# Reading an antibody interface with TIFA inhibitor

A lone tryptophan sits on a strand of our target, the TIFA inhibitor of Marmotini. The site around it offers leucine-rich strands, loops bearing arginine and lysine, and an acidic tail.

Target sequence: MESSLTVLRVSLYHPTLGTAAFINVPLELQHDTSPLLIGRGHDTHLQLQLPHLSRRHLSLEPYLEPGSTLLAFCLKNLSRKSCVWVNGLLLRFLEQVPLSVTNRISFSNIQMTIHIERGTSLEAFVCCFHMSPSPLIYRPKAEETDE

Starting antibody Fv: VH: EVQLVESGGGLVQPGGSLRLSCAASGFTFSKYYMNWVRQAPGKGLEWVGEISNNFGIITTHYAESVKGRFTISRDDSKNSLYLQMNSLKTEDTAVYYCARITAKDDPYGGYHPIFDPWGQGTTVTVSS VL: DIVMTQTPLSLSVTPGQPASISCKSSQSLLDDDGDDLLNWVLQKPGQSPQRLIYEASNRDSGVPDRFSGSGSGTDFTLKISRVEAEDVGVYYCMQLYDGFTFGQGTKLEIK

A model of the two together, with the target as the first chain:
Amino acid sequence: MESSLTVLRVSLYHPTLGTAAFINVPLELQHDTSPLLIGRGHDTHLQLQLPHLSRRHLSLEPYLEPGSTLLAFCLKNLSRKSCVWVNGLLLRFLEQVPLSVTNRISFSNIQMTIHIERGTSLEAFVCCFHMSPSPLIYRPKAEETDE
Amino acid sequence: EVQLVESGGGLVQPGGSLRLSCAASGFTFSKYYMNWVRQAPGKGLEWVGEISNNFGIITTHYAESVKGRFTISRDDSKNSLYLQMNSLKTEDTAVYYCARITAKDDPYGGYHPIFDPWGQGTTVTVSS
Amino acid sequence: DIVMTQTPLSLSVTPGQPASISCKSSQSLLDDDGDDLLNWVLQKPGQSPQRLIYEASNRDSGVPDRFSGSGSGTDFTLKISRVEAEDVGVYYCMQLYDGFTFGQGTKLEIK
């Protein structure tokens, strides 16, 4: 039987810069199962040319769950200076969290959603990017200030 | 409103033990890092330690001055943070605060970590 | 373990006059991006600490222009160009490079 790639459907939004913030983001990115680095640095796999990002800001890391034959993913914060919100959880430097099927992520004034369509290949996955003209997340911080 | 209330302070002899509690309200406690910070009489603030709950994974970190003697724990079902203090020394005498870590937006797009809010404190006195 | 050393530990200032507080760290606080992971916070009497300056030199929103931060690496300075009565309290530098560490605090009083 032929293998299918896991597809990560990634939407990106920037409230002040709009889609211009993501001019270097490709329509698709296929990656092996090594960590996928995200940041403003030239040595990242997804380069975001935003001056307030860390050079290496996030790592998207595939792994195998115990008892599973399908790729799972975790997101790791590589920034010393900035926090990352993932599904309402605050990640500090070097902390990571497993991703669900649908994920809402905020970092450095960027909103990112990731929807995972799991395939059967253990060798690679593909990210499909969409630059949203409108907000993706109505509460980027969990409940703390909207009372 | 967001509130943190410490309790369990008191007088204890050197070598003794004490357990502090922090009751949280007004926010989803399980989603935040929680910290203990202390202030000795006439001294500045000293960070004691931090506890997280990252999607069911609990991570703790401690200042070197308390490592091995203090244990931070949390009960997310009771919105409560705890500090178990063992082998207490006179230099542990302080007002102990619990504090929430959150991130503050800035106009340049950073989520910079900040202690917000802090509790009112509970006093621990370690003396003969 | 990063040690933060503040000087002076106490300041008494005539209203309208400048104030300056020094903070030294036992190691560099520069990250890989060249940003200094050093905050200045103020604890007013009876209140929790509030952040004034982040990354050594950036004022938080709502902080008056009379507050400025400078320095890099291991040596940092907070300046108040014209001290006002509302500025009384204890000022701390705080590193965020590896865990958190506060300086000893500098108590600012009005003469």
């Amino acid at each position: 039987m032929e293998s299918s790639l896991t597809v990560l459907r990634v939407s990106l939004y920037h409230p002040t810069l709009g889609t211009a913030a993501f001019i270097n983001v490709p329509l698709e990115l296929q990656h092996d199962t090594s960590p996928l680095l995200i940041g403003r640095g030239h040595d990242t796999h997804l380069q975001l040319q935003l001056p307030h990002l860390s050079r290496r800001h996030l790592s998207l890391e595939p792994y195998l769950e115990p008892g599973s034959t399908l790729l799972a993913f975790c997101l790791k914060n590589l920034s010393r200076k900035s926090c990352v919100w993932v599904n309402g959880l605050l990640l500090r430097f070097l902390e990571q969290v497993p991703l669900s099927v649908t994920n809402r992520i905020s970092f450095s004034n960027i909103q990112m959603t990731i929807h995972i369509e799991r395939g059967t290949s253990l060798e690679a996955f593909v990210c499909c990017f969409h630059m949203s003209p409108s907000p993706l997340i109505y509460r980027p911080k969990a409940e703390e200030t909207d009372e | 409103e967001v509130q943190l209330v410490e309790s369990g302070g008191g007088l204890v002899q050197p070598g003794g033990s004490l357990r502090l509690s922090c009751a949280a309200s007004g926010f989803t406690f399980s989603k935040y890092y929680m910290n203990w910070v202390r202030q000795a009489p006439g001294k500045g603030l000293e960070w004691v330690g931090e506890i997280s709950n990252n999607f069911g994974i609990i991570t703790t970190h401690y200042a070197e001055s308390v490592k091995g003697r203090f244990t931070i724990s949390r009960d997310d079902s009771k919105n409560s943070l705890y500090l178990q203090m063992n082998s207490l020394k006179t230099e542990d005498t302080a007002v102990y605060y619990c504090a929430r870590i959150t991130a503050k937006d800035d106009p340049y797009g950073g989520y910079h970590p900040i202690f917000d809010p802090w509790g009112q404190g509970t006093t621990v006195t370690v003396s003969s | 373990d990063i040690v933060m050393t503040q000087t002076p530990l106490s300041l008494s200032v005539t209203p309208g006059q400048p104030a300056s507080i020094s903070c030294k760290s036992s190691q560099s606080l520069l990250d890989d991006d060249g940003d200094d992971l050093l905050n200045w916070v103020l604890q007013k009497p009876g209140q929790s600490p509030q952040r004034l300056i982040y990354e050594a030199s950036n004022r938080d929103s709502g902080v008056p222009d009379r507050f400025s931060g400078s320095g890099s690496g291991t040596d940092f300075t907070l300046k108040i160009s014209r001290v006002e009565a509302e500025d009384v309290g204890v000022y701390y530098c705080m590193q965020l490079y590896d865990g958190f560490t506060f300086g000893q605090g500098t108590k600012l009083e009005i003469k």

All structures and binding outcomes here are a model's predictions, computed rather than measured. Antibody residues carry H: or L: for the heavy or light chain and are numbered sequentially along each; target residues, such as that tryptophan, W85, have no prefix. Each mutant is built on and compared with the template, the best design so far.

## H:N54D

Which tag fits the H:N54D mutant: better, worse or tie?

Prediction: Worse. The edit turns a neutral amide in CDR-H2 into an acid of similar size. Neither the start nor the mutant can be placed reliably on the target, so contacts cannot explain the loss. The start remains the template.

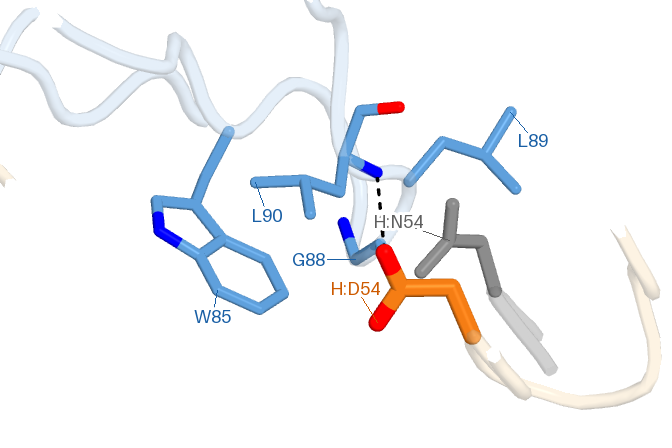
H:N54D near W85, G88, L89 and L90, with the old binder laid onto the new pose, the old side chain gray, the new one orange and target residues blue. Dashes in these pictures mark polar contacts in a single prediction; some don't hold up in repeat predictions, and the text doesn't count them.

## H:K31L, H:R100N and H:A103W

True or false: the mutant with H:K31L, H:R100N and H:A103W is expected to bind about as well as the template?

Prediction: False; it binds worse. CDR-H1 and CDR-H3 each lose a positive charge, and CDR-H3 gains a bulky indole. The pose stays uncertain, and no single edit can be blamed. All three are dropped.

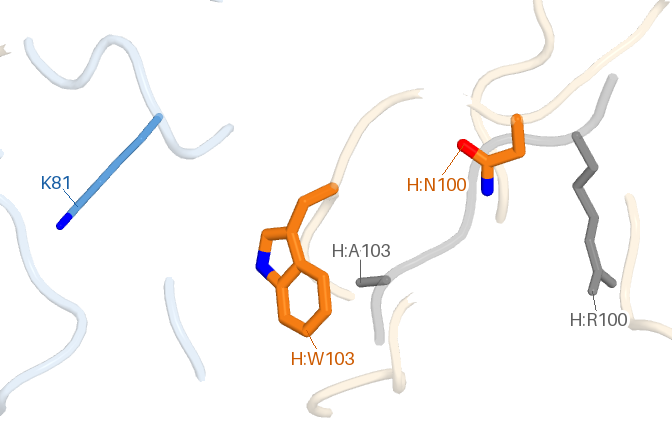
H:A103W and H:R100N with target K81, the old binder laid onto the new pose.

## H:Y108N, H:P113W and L:D33E

Is modelled binding preserved, improved or reduced following H:Y108N, H:P113W and L:D33E?

Prediction: Reduced. CDR-H3 trades a tyrosine for a small amide and a rigid proline for tryptophan, while an acid in CDR-L1 lengthens. The loops might change shape, but there is no dependable pose to check. The template stays.

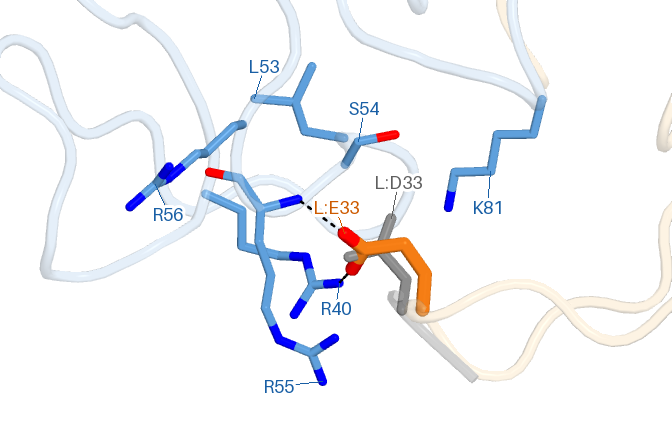
L:D33E with target R40, S54, R55 and K81.

## H:K31V

Is it true that H:K31V would leave predicted binding unaffected?

Prediction: No, binding would drop. A flexible, charged lysine in CDR-H1 becomes a short, branched hydrophobe. Both mutants lacking this lysine fare worse, hinting that its length or charge is useful, though no trustworthy contacts show how. Lysine is retained.

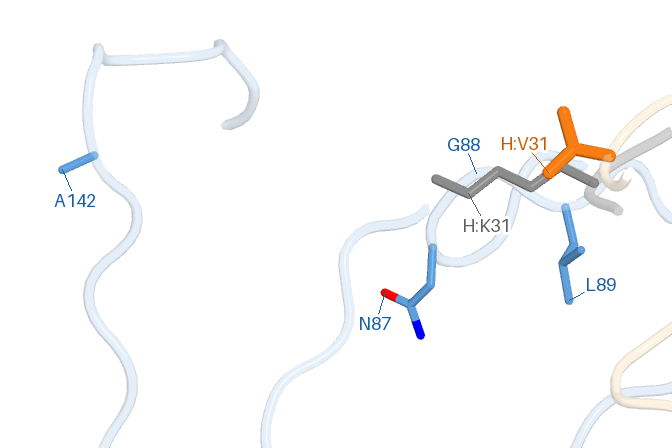
H:K31V with target N87, G88, L89 and A142.

## L:D35E

With L:D35E, is computed binding tightened or loosened?

Prediction: Loosened, by the look of it. This CDR-L1 edit keeps the charge and adds one methylene, so reach or flexibility may matter. With the pose unresolved, that is only an inference. Aspartate stays.

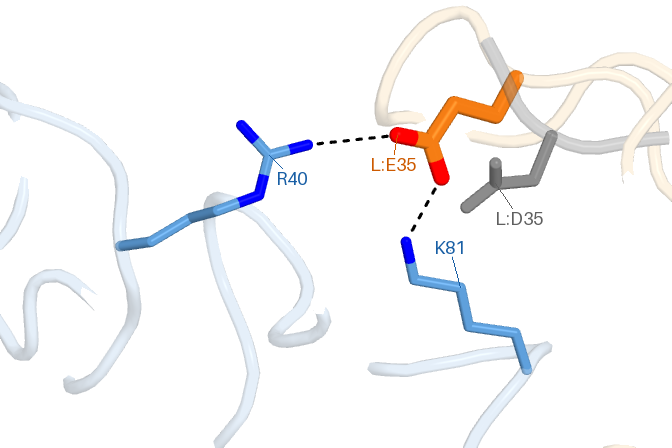
L:D35E with target R40 and K81.

## H:Y32V, L:D31W and L:F100Y

Assume H:Y32V, L:D31W and L:F100Y are introduced. Is binding predicted to drop?

Prediction: Yes, it drops. CDR-H1 loses an aromatic ring, CDR-L1 exchanges an acid for an indole, and CDR-L3 gains a hydroxyl. The complex is again too uncertain to supply a reason, and the start is still the template.

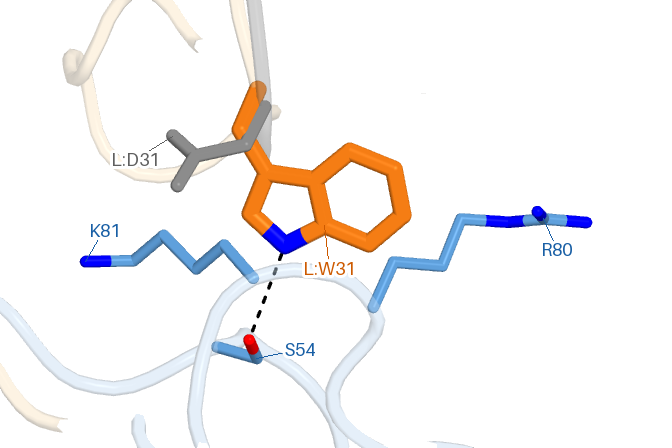
L:D31W with target S54, R80 and K81, the old binder laid onto the new pose.

## H:N54L, H:F55L and H:G110L

Better, worse or tie: how would you tag the mutant with H:N54L, H:F55L and H:G110L?

Prediction: Better. The antibody, previously hard to place, now takes a defined position. In CDR-H2, H:L54 rests against L91, E95 and V97, and H:L55 against L89, V97 and P98. In CDR-H3, H:L110 only grazes K81 and S82.

Leucines plausibly suit these largely nonpolar strands by covering surface that would otherwise face water. The edits arrive together, however, so none earns separate credit. All three enter the template.

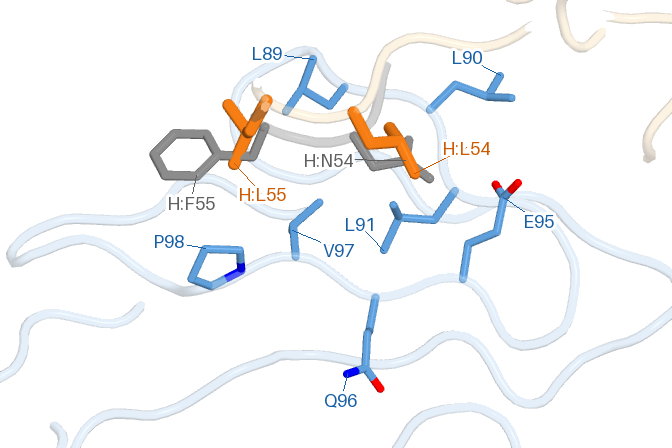
H:N54L and H:F55L with target L89, L91, E95, V97 and P98.

## H:E50L

Claim: the H:E50L mutant and the template have about equal predicted binding. True or false?

Prediction: False; the mutant binds far worse. In the template, H:E50 of CDR-H2 forms a salt bridge with R92. Leucine offers that arginine neither a countercharge nor a hydrogen bond, and the pose becomes uncertain. This suggests that the bridge anchors the complex. Glutamate stays.

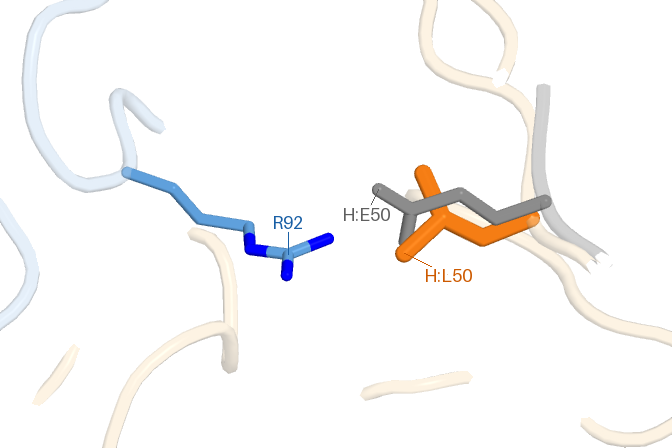
H:E50L with target R92, the mutant laid onto the template's pose.

## H:E50Q, H:Y111F and L:D33I

Following H:E50Q, H:Y111F and L:D33I, is expected binding preserved, improved or reduced?

Prediction: Greatly reduced. Glutamine removes the charge that pairs with R92. Isoleucine cannot reproduce the salt bridges from L:D33 to R40 and R55, or its hydrogen bonds to S54 and the R55 backbone. H:Y111 in CDR-H3, which lies against C83 and R92 and bonds backbone to backbone with K81, loses its hydroxyl.

The missing charges are a plausible cause, but the edits are entangled and the mutant has no reliable placement. It is set aside.

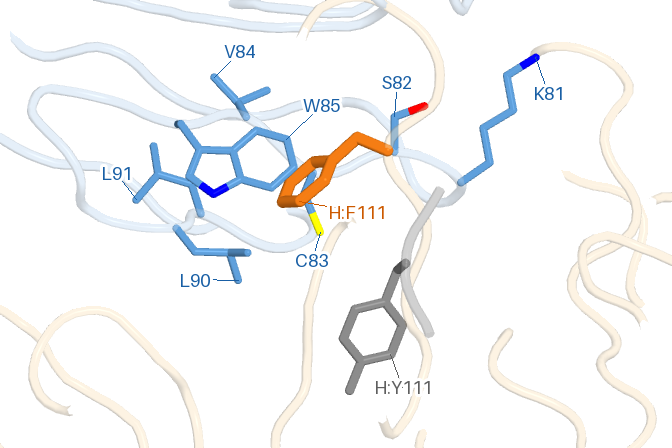
H:Y111F with target K81, S82, C83, W85 and L90, the mutant laid onto the template's pose.

## L:L37W, L:Y97E and L:G99W

Would L:L37W, L:Y97E and L:G99W leave modelled binding unaffected?

Prediction: No, binding would fall. In the template, L:L37 of CDR-L1 leans on R80 and K81. In CDR-L3, L:Y97 lies against R80 and hydrogen-bonds to it through its own backbone, while L:G99 brushes R92.

An acid near arginine sounds attractive, but it costs an aromatic surface, and the tryptophans may crowd the interface. The mutant's pose is too doubtful to tell. The template is unchanged.

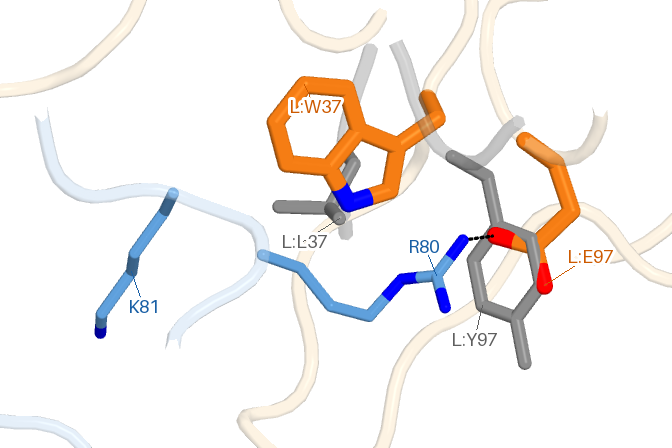
L:L37W and L:Y97E with target R80 and K81.

## H:R100T, H:P107N and L:L37E

Do H:R100T, H:P107N and L:L37E tighten or loosen predicted binding?

Prediction: They appear to loosen it sharply. Beforehand, H:R100 has no stable target partner, H:P107 skims N109, and L:L37 sits against R80 and K81. Afterwards, no pose is convincing.

Both mutants that replace L:L37 lose ground, so leucine may fit the hydrocarbon stems of those basic residues particularly well. The other edits could equally disturb CDR-H3. None is kept.

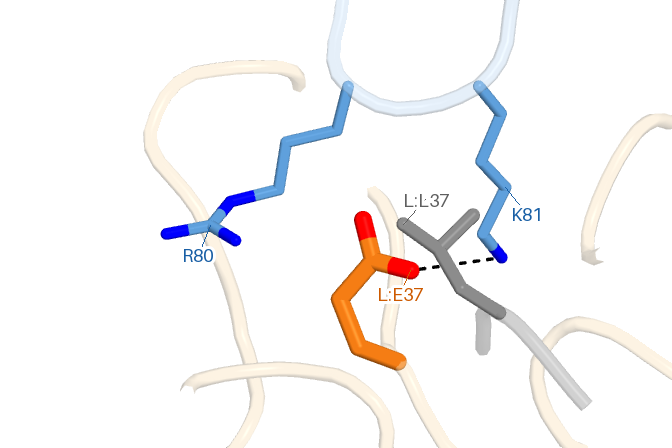
L:L37E with target R80 and K81.

## H:I101L

Suppose H:I101L is introduced. Is binding predicted to drop?

Prediction: No, it rises by a large margin. Isoleucine at this CDR-H3 position makes no lasting target contact, whereas leucine settles against R92. Contacts also appear elsewhere: H:K31 meets L89, H:A103 meets L90, and H:G109 forms a backbone-to-backbone hydrogen bond with S108.

The two side chains are isomers, so the difference is shape. Moving the branch one carbon away from the backbone probably lets the loop seat more closely. H:I101L joins the template.

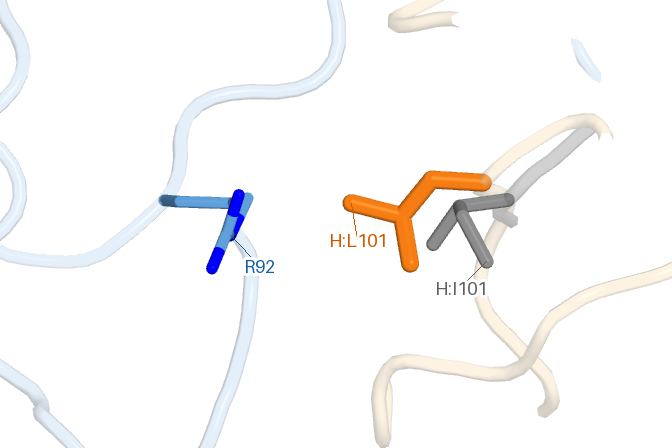
H:I101L with target R92.

## H:A103V, L:D33S and L:E55I

Which tag goes on the mutant with H:A103V, L:D33S and L:E55I: better, worse or tie?

Prediction: Worse, by far. L:S33 hydrogen-bonds to K81 and, through its backbone, to R40, but the aspartate's salt bridges with R40 and R55 are gone. H:V103 keeps alanine's contacts with C83 and L90 and adds W85. In CDR-L2, L:I55 gives up a faint contact with K81.

Elsewhere, H:Y111 gains a hydrogen bond to S106 and H:H112 one to the K81 backbone, while H:K31 leaves L89 and L:D31 leaves R80. The new contacts may not repay the lost salt bridges, although no edit is isolated. The template stands.

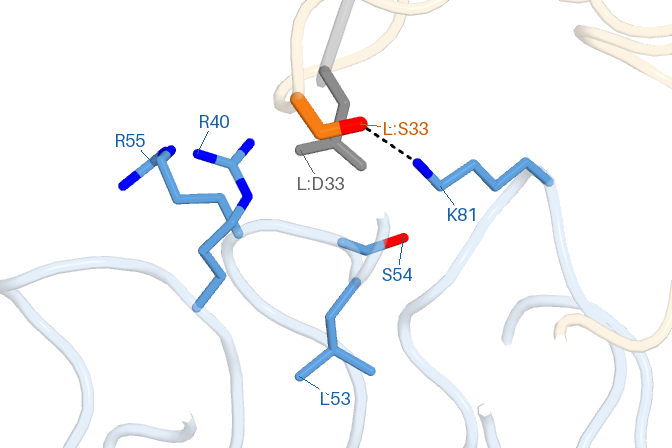
L:D33S with target R40, S54, R55 and K81.

## H:G26H, H:E50S and H:T102S

True or false: with H:G26H, H:E50S and H:T102S, computed binding about equals the template's?

Prediction: False; it is far weaker. H:S50 loses the R92 salt bridge, and H:S102 in CDR-H3 loses threonine's light touch on W85 and L90. In CDR-H1, H:H26 merely brushes E144 and T145, as glycine does, along with D146. H:Y111 also loses its backbone hydrogen bond to S82.

Every mutant lacking H:E50 falls steeply, making the broken bridge the likeliest cause. These edits are discarded.

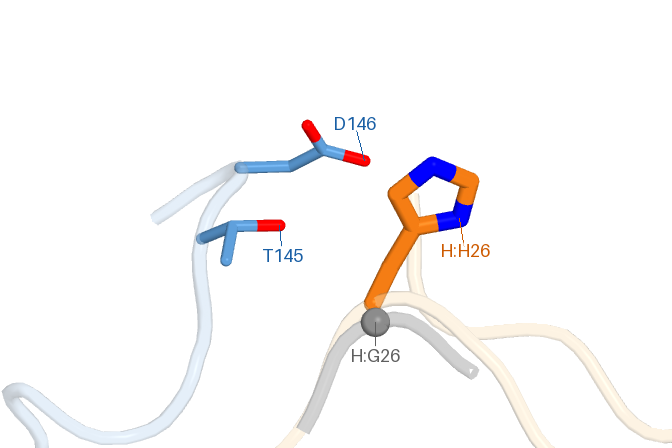
H:G26H with target T145 and D146.

## H:Y33T

Is predicted binding preserved, improved or reduced after H:Y33T?

Prediction: Improved. The CDR-H1 tyrosine presses against R92 and E95 and hydrogen-bonds to E95. Threonine only just reaches R92, and L:F100 loses its contact with that arginine too.

These losses do not explain the gain. A smaller residue might ease crowding around R92, but that is conjecture. H:Y33T is carried into the template.

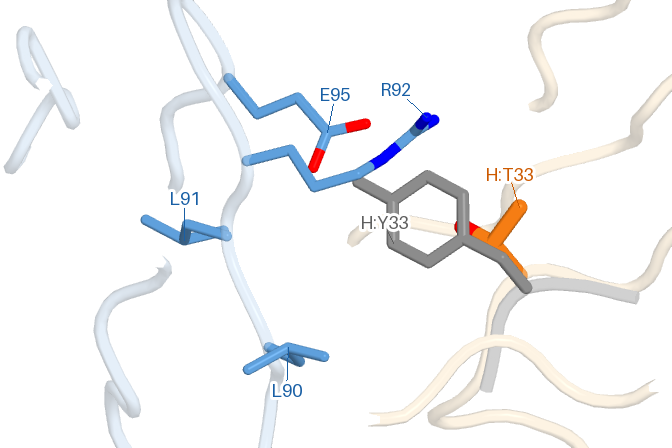
H:Y33T with target L90, L91, R92 and E95.

## H:G109S

Is it true that H:G109S would leave expected binding unchanged?

Prediction: No, binding would drop. This CDR-H3 residue's backbone hydrogen bond moves from the backbone of S108 to that of N109. H:A103 parts from C83, H:L110 parts from S82, and H:Y111 loses its backbone bond to S82, although L:D33 gains contact with R55.

Glycine allows backbone angles that serine disfavors, so the edit may shift the whole loop. Glycine stays.

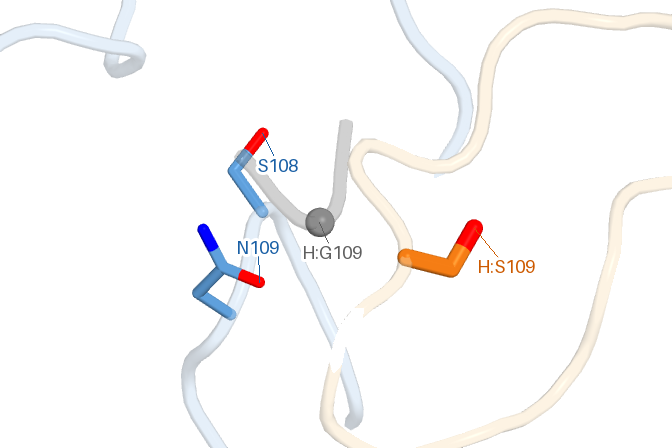
H:G109S with target S108 and N109.

## The resulting design

The best design overall carries H:Y33T, H:N54L, H:F55L, H:I101L and H:G110L. It is predicted to bind far better than the start, and its interface is modelled with confidence.

Final sequence: VH: EVQLVESGGGLVQPGGSLRLSCAASGFTFSKYTMNWVRQAPGKGLEWVGEISNLLGIITTHYAESVKGRFTISRDDSKNSLYLQMNSLKTEDTAVYYCARLTAKDDPYGLYHPIFDPWGQGTTVTVSS VL: DIVMTQTPLSLSVTPGQPASISCKSSQSLLDDDGDDLLNWVLQKPGQSPQRLIYEASNRDSGVPDRFSGSGSGTDFTLKISRVEAEDVGVYYCMQLYDGFTFGQGTKLEIK

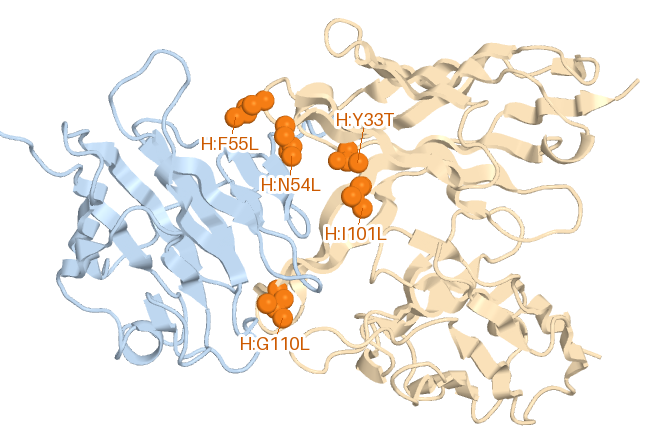
The whole final complex, with the target pale blue, the binder pale orange and side chains that differ from the start as orange spheres.

## What this target wants

Around R92, the predictions favor glutamate at H:50 for the salt bridge, leucine over isoleucine at H:101, and threonine over tyrosine at H:33. Each preference rests on a single-edit comparison. Leucines at H:54 and H:55 cover the nonpolar patch of L89, L91, V97 and P98, and are favored as a group with H:L110.

Along CDR-H3, they favor glycine at H:109, bonded to the S108 backbone. In that arrangement H:L110 meets H52, K81, S82 and S108, while H:Y111 lies against C83, W85, S106 and F107.

For the basic loops, they favor short acids: L:D33 paired with R40 and R55, and L:D35 with K81. L:L37 and L:Y97 supply nonpolar surface against R80. Of these light-chain positions, only L:35 is tested alone, and without a reliable pose.

The predictions argue against neutralizing H:E50 or L:D33, giving H:109 a side chain, or putting bulk or charge at L:37. An added contact is no guarantee of stronger predicted binding, especially when a salt bridge is lost alongside it.